Client: An aspartate on a helix of the target sits amid several antibody loops. The target is a bacterial TalC/MipB family fructose-6-phosphate aldolase, and the binder is an antibody Fv.

Target sequence: MHTLASQGIKTNVTLIFSVAQGLMAAKSGATYISPFVGQLDDGGNEGLKLIRDLRTVMDNYGFSTEIIASSLRTIKDVEEVAIASSHIAAIPEALIPSLWEHALTTEGIAQYTRDWGNMNGPT

Starting binder: VH: EVQLVESGGGLMRPGGSLKLSCAASGFTFSDNGMSWVRQTPEKRLEWVAYISSKGSRIYYADTEKGRFTISRDNAKNTLYLQLSSLKIEDTAMYYCVRLGGSGGFIDYWGQGTSVTVSS VL: DIKMTQSPSSMYASLGERVTFTCKASQDVMQLVSWFQQRPGKSPKTLIYRASFLADGVPSRFSGSGSGQDYSLTISSLEYEDMGVYFCLQNLDYPRTFGGGTKLELK

Modelled complex:
Amino acid sequence: MHTLASQGIKTNVTLIFSVAQGLMAAKSGATYISPFVGQLDDGGNEGLKLIRDLRTVMDNYGFSTEIIASSLRTIKDVEEVAIASSHIAAIPEALIPSLWEHALTTEGIAQYTRDWGNMNGPT
Amino acid sequence: EVQLVESGGGLMRPGGSLKLSCAASGFTFSDNGMSWVRQTPEKRLEWVAYISSKGSRIYYADTEKGRFTISRDNAKNTLYLQLSSLKIEDTAMYYCVRLGGSGGFIDYWGQGTSVTVSS
Amino acid sequence: DIKMTQSPSSMYASLGERVTFTCKASQDVMQLVSWFQQRPGKSPKTLIYRASFLADGVPSRFSGSGSGQDYSLTISSLEYEDMGVYFCLQNLDYPRTFGGGTKLELK
């Protein structure tokens, strides 16, 4: 990770489920970290708390690493991760029409379409 | 030890209704998301519905088209599936499953309850 | 919907053989794949989660691997009790989708 960042290669460390995982990825020079909110919630954990805690750690250490909130499933999820100060939100295409109808108040949210194409997928 | 015990299955006519229950024990029920998965007579496994640990998030498979309702009573450690407008295609063994770990994976399966829909 | 394809639908193997099951996803599922075993007349049982992690109580002869769209489950040395049907599942997105299963039978 650190070696790739030093060569200018942008990296995204996915499947972040803990603060420790996000911290280690950031210290290794990751450009992005992608916590999976819906997966954490499925297991009974608080995915939104992980977003807040990761943002706090990134800010406290001054890391340039950005958080891509992933596995979002509803418009409420999108709004909540924006409020929790995620840098980016990976929005499933199926939610985009509803997002335009309900909330222009969700500032800082961007559709994230990764190299695996339009996943329809990580929701 | 974790146990999931389904009940409420039976023989039904098309158009009928049935309520399945799943009694959970051996863990703190309110800490886990839950799902129903069914196995058809052809032995295919199909996910049916999901409910989050606190009941605030619910998803259904498109195949039920609004005919099923998942719910939970965390005080009674019980998961429910209300089946309505039953079709012959709903004939299956219905399993209660627990979602666990950081990634919300199925970690325990119940014993199943059988639903047969025939005219 | 993400399609999970298992083939063949049946396999035959002898006791002590190495057996490998395969599962192909219609898209990258980021190693969010589980494997289940269903013995005749029994409920499914979780063997593997997140592509390669062994569930509690599962014998070490079972292992999982894969990335992207291609996943496998291996039994290093087949035992009589391993007869049954093996299913994969993607856990990336809803609807959660299972493979069609591969039945393992004794030669």

Consultant: That is the target's D42, numbering sequentially along each chain. It starts out hydrogen-bonded to heavy-chain G33 and Y50 and light-chain Y94, and salt-bridged to light-chain R96. Every structure and outcome here is computed, not measured. Each variant is compared with the parent, the best design so far.

Client: Could heavy-chain Y59E/G103V weaken the interaction with the target?

Consultant: Yes, it is predicted to. In the parent, CDR-H2's Y59 rests against the target's R73, and CDR-H3's G103 grazes the target's F17 and Q39. Glutamate might seem to suit an arginine, but the variant has no reliable pose, so the cause is unclear.

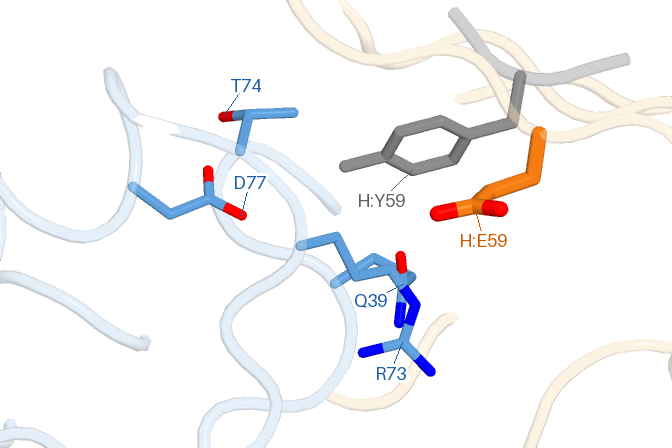
Heavy-chain Y59E near the target's R73 and D77, with the old side chain gray, the new one orange and target residues blue. Dashes in these pictures mark polar contacts in a single prediction; the text counts only contacts that most of the models share.

Client: What would you anticipate from heavy-chain G33E with light-chain L32F?

Consultant: A decline in predicted binding, with no dependable pose. G33, in CDR-H1, bonds backbone to backbone with the target's D42, while CDR-L1's L32 lies against the target's L15. Glutamate could crowd and repel D42, though phenylalanine may also fit poorly.

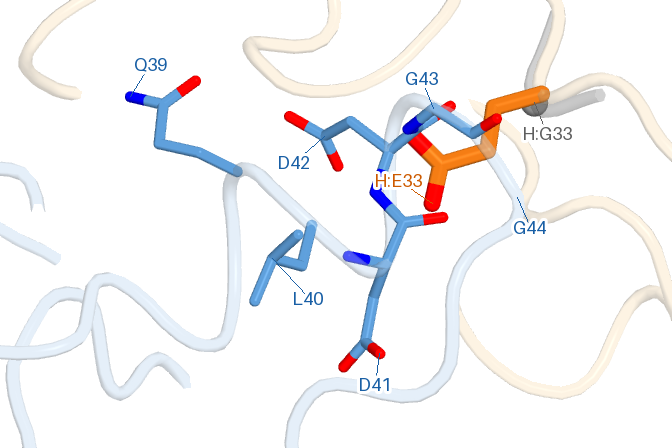
Heavy-chain G33E, laid onto the parent's pose, near target residues Q39 to G44.

Client: After heavy-chain K54D/G101K, does the binder bind more or less avidly?

Consultant: More avidly, the prediction suggests, so this becomes the parent. In CDR-H2, K54 has no steady contact, whereas D54 hydrogen-bonds to the target's N45. K101, in CDR-H3, only brushes the target, as glycine did.

The pose also shifts. Heavy-chain G33 trades its bond with the target's D42 for one with G43, and heavy-chain S53 bonds to N45. Heavy-chain Y50 loses its bond to D42, and heavy-chain R57 its salt bridge to D41. The new hold on N45 may outweigh those losses.

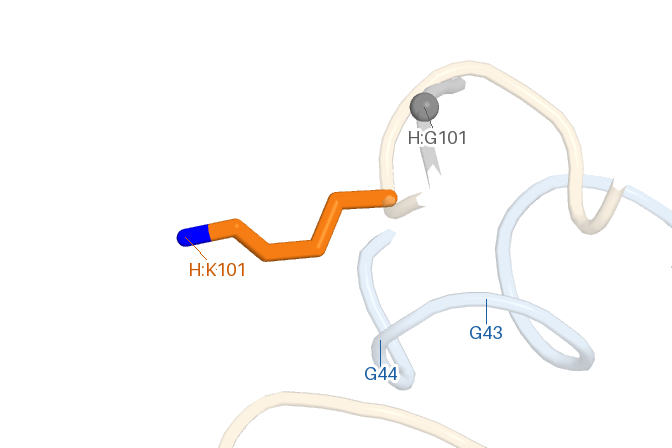
Heavy-chain G101K near the target's G43 and G44, with the old binder laid onto the new pose.

Client: Is heavy-chain N32I/G100S with light-chain N91D/L92W a help, a hindrance or neither?

Consultant: A predicted help, and all are carried forward. Both CDR-L3 positions keep their backbone bonds to the target's Q39, and W92 adds packing against the target's F36 and S71. Its broad ring plausibly covers surface that leucine misses, though no mutation is isolated. Both heavy-chain positions still just graze the target's G43. Elsewhere, heavy-chain K101 reaches the target's E46, and heavy-chain Y50 bonds to the backbone of D41 and D42.

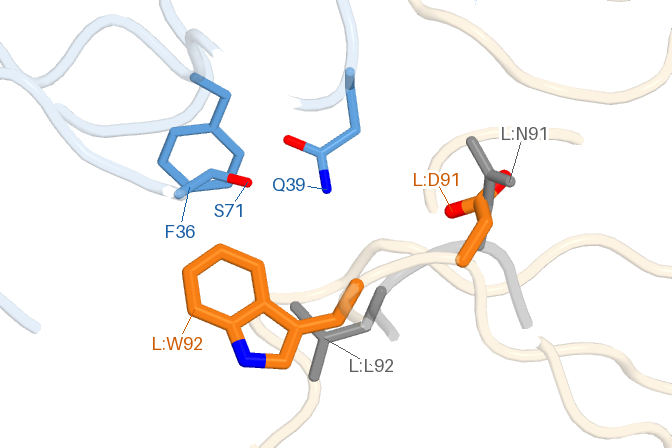
Light-chain L92W/N91D beside the target's F36, Q39 and S71.

Client: Is heavy-chain S52D/D54E/S102R with light-chain Y94F an upgrade over the parent?

Consultant: No, it is a predicted downgrade. F94, in CDR-L3, still lies against the target's D42 and R73 but lacks the hydroxyl to bond with D42. E54 loses aspartate's bond to the target's N45, D52 makes no steady contact, and R102 merely skims the target's F17. The lost hydrogen bonds are likely contributors.

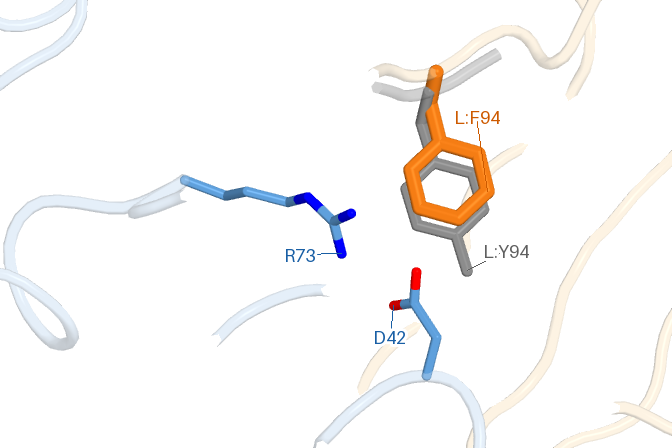
Light-chain Y94F beside the target's D42 and R73.

Client: True or false: heavy-chain I32A/G33Y would cost the binder some binding.

Consultant: True, a large loss is predicted, and no trustworthy pose emerges. I32 only grazes the target's G43, but G33 bonds to its backbone. I suspect so close an approach leaves no room for tyrosine.

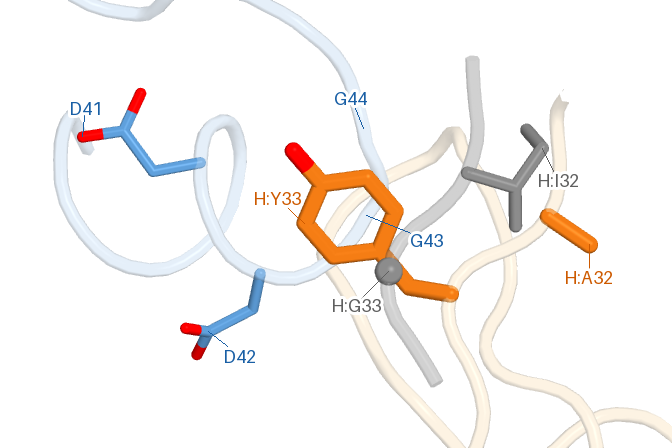
Heavy-chain G33Y/I32A near target residues D41 to G44.

Client: Could heavy-chain L99R with light-chain Y94M weaken the interaction?

Consultant: Yes, it should weaken it greatly. R99, in CDR-H3, sits against the target's D42 as leucine does, without forming a salt bridge. M94 gives up tyrosine's bond to D42 and its packing on D42 and R73. Light-chain D91 also ends up near D42, where like charges may repel.

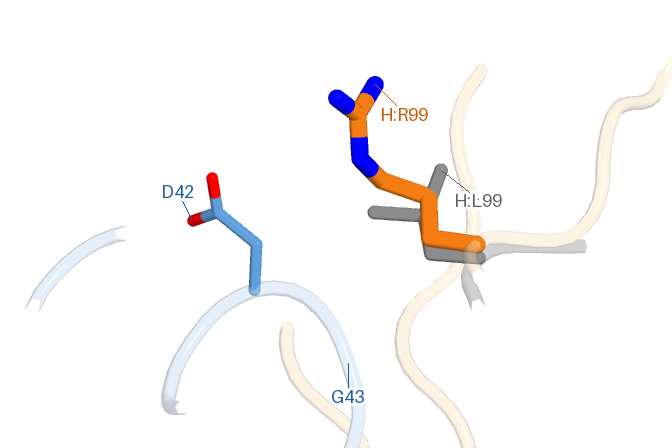
Heavy-chain L99R beside the target's D42 and G43.

Client: What would you anticipate from heavy-chain G33N with light-chain D91W?

Consultant: A steep decline in predicted binding. N33 bonds to the backbone of the target's D42, replacing glycine's link to G43. W91 keeps the backbone bond to the target's Q39 and adds packing there. However, heavy-chain Y50 and D54 lose their hydrogen bonds, so the added bulk may unseat CDR-H2.

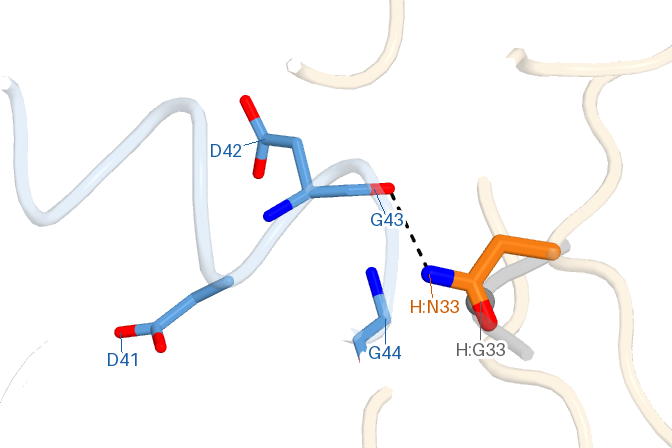
Heavy-chain G33N near target residues D41 to G44.

Client: After heavy-chain S100N with light-chain R96Y, is binding more or less avid?

Consultant: Apparently neither; predicted binding is about the same, and the parent stays. In CDR-L3, Y96 swaps arginine's salt bridge with the target's D42 for a hydrogen bond, and removes a positive charge near the target's R73. Those effects may cancel, although other contacts rearrange too. N100, like serine, just brushes the target's G43.

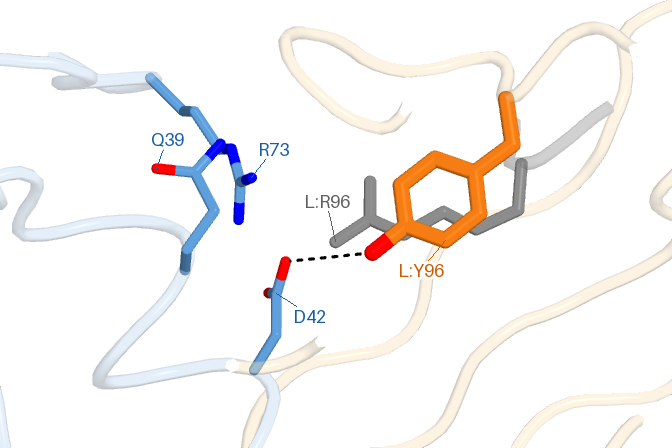
Light-chain R96Y near the target's Q39, D42 and R73.

Client: Your verdict on heavy-chain G103R with light-chain L32I/R50Y/R96P?

Consultant: A major hindrance, by prediction, with no credible pose. In the parent, L32 nestles against the target's L15, F36 and Q39, and CDR-L2's R50 against F17. Proline cannot replace R96's salt bridge to the target's D42, and arginine may crowd G103's spot, but blame cannot be apportioned.

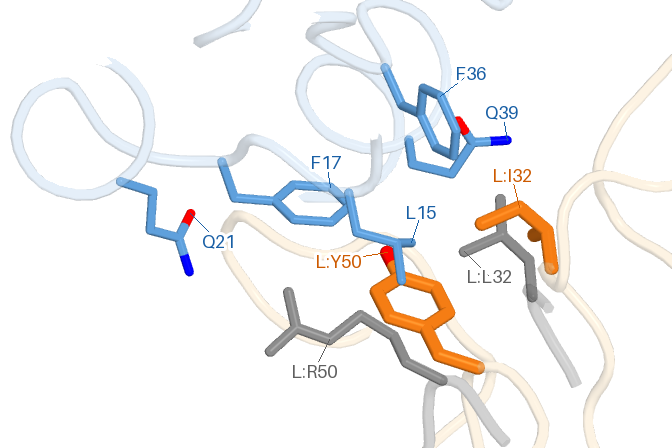
Light-chain L32I/R50Y near the target's L15, F17, F36 and Q39.

Client: Is heavy-chain S52G/S102N with light-chain L32M/D91S an upgrade?

Consultant: No, the prediction is a downgrade. M32 keeps the target's F36 and Q39 but trades L15 for F17, and S91 retains the backbone bond to Q39. G52 and N102 lose the serines' faint contacts, and heavy-chain K101 leaves the target's E46. These modest changes give no clear explanation.

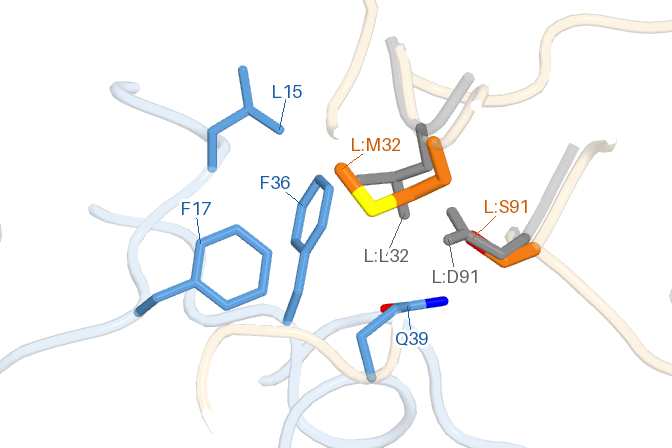
Light-chain L32M/D91S beside the target's L15, F17, F36 and Q39.

Client: True or false: heavy-chain G104H with light-chain Y94N would cost some binding.

Consultant: True, predicted binding falls sharply, and the pose is uncertain. G104, in CDR-H3, bonds backbone to backbone with the target's Q39, where histidine may not fit. Asparagine is probably too short to reproduce Y94's hold on the target's D42 and R73.

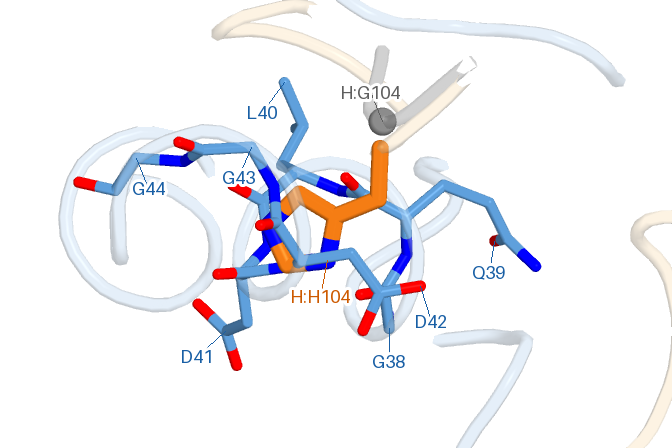
Heavy-chain G104H, laid onto the parent's pose, near target residues G38 to G44.

Client: Could heavy-chain Y50T with light-chain F53I weaken the interaction?

Consultant: Unlikely; it is predicted to strengthen it, and becomes the parent. T50, in CDR-H2, gives up tyrosine's bonds to the backbone of the target's D41 and D42, and CDR-L2's position 53 has no steady contact either way. Meanwhile, heavy-chain Y59 gains packing on the target's R73, and light-chain L32 on F17. Perhaps less bulk lets the neighbors settle, but the contacts leave that open.

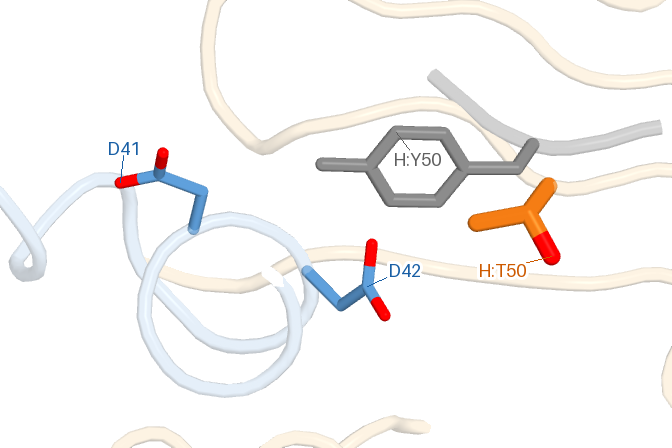
Heavy-chain Y50T near the target's D41 and D42.

Client: What would you anticipate from light-chain Q27N/D93T?

Consultant: Essentially no change in predicted binding, so the parent stays. Neither position, in CDR-L1 and CDR-L3 respectively, steadily touches the target before or after, which probably explains it.

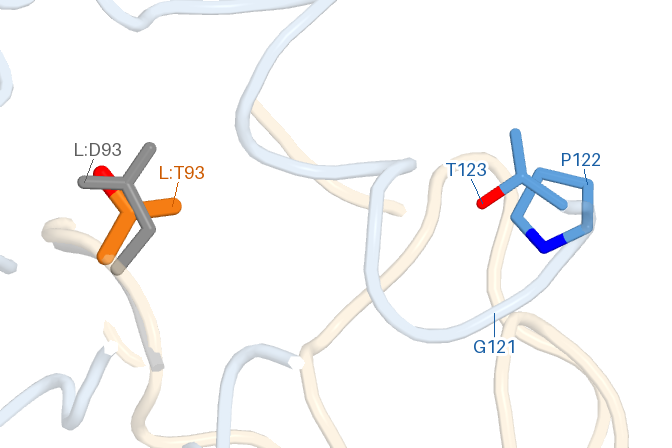
Light-chain D93T with the target's G121, P122 and T123.

Client: Which design is best overall?

Consultant: The one carrying heavy-chain N32I/Y50T/K54D/G100S/G101K and light-chain F53I/N91D/L92W. It is predicted to bind far better than the start, with a confidently modelled interface.

Final binder: VH: EVQLVESGGGLMRPGGSLKLSCAASGFTFSDIGMSWVRQTPEKRLEWVATISSDGSRIYYADTEKGRFTISRDNAKNTLYLQLSSLKIEDTAMYYCVRLSKSGGFIDYWGQGTSVTVSS VL: DIKMTQSPSSMYASLGERVTFTCKASQDVMQLVSWFQQRPGKSPKTLIYRASILADGVPSRFSGSGSGQDYSLTISSLEYEDMGVYFCLQDWDYPRTFGGGTKLELK

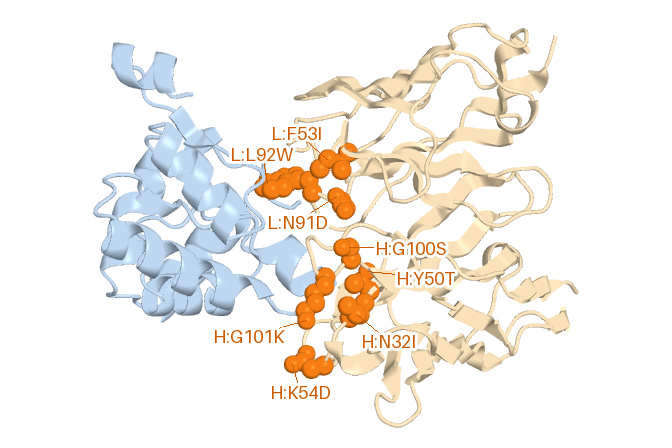
The whole final complex, with the target pale blue, the binder pale orange and side chains that differ from the start as orange spheres.

Client: What does this target want from a binder?

Consultant: Around the target's D42, the predictions favor light-chain Y94 for its ring and hydroxyl, heavy-chain L99 for packing, and a polar partner at light-chain 96, either arginine or apparently tyrosine. The target's Q39 takes backbone bonds from heavy-chain G104 and light-chain 91 and 92. Its hydrophobic patch of L15, F17 and F36 suits leucine at light-chain 32, with tryptophan at 92 covering F36.

On the heavy chain, they favor short polar S53 and D54 for the target's N45, Y59 for its R73, and positive R57 and K101 for its acidic D41, D77 and E46. A small residue can serve at heavy-chain 50.

They disfavor enlarging heavy-chain G33, G103 or G104, and replacing light-chain Y94 or L32. Every such variant fares worse, although each carries other mutations, so these warnings remain inferences.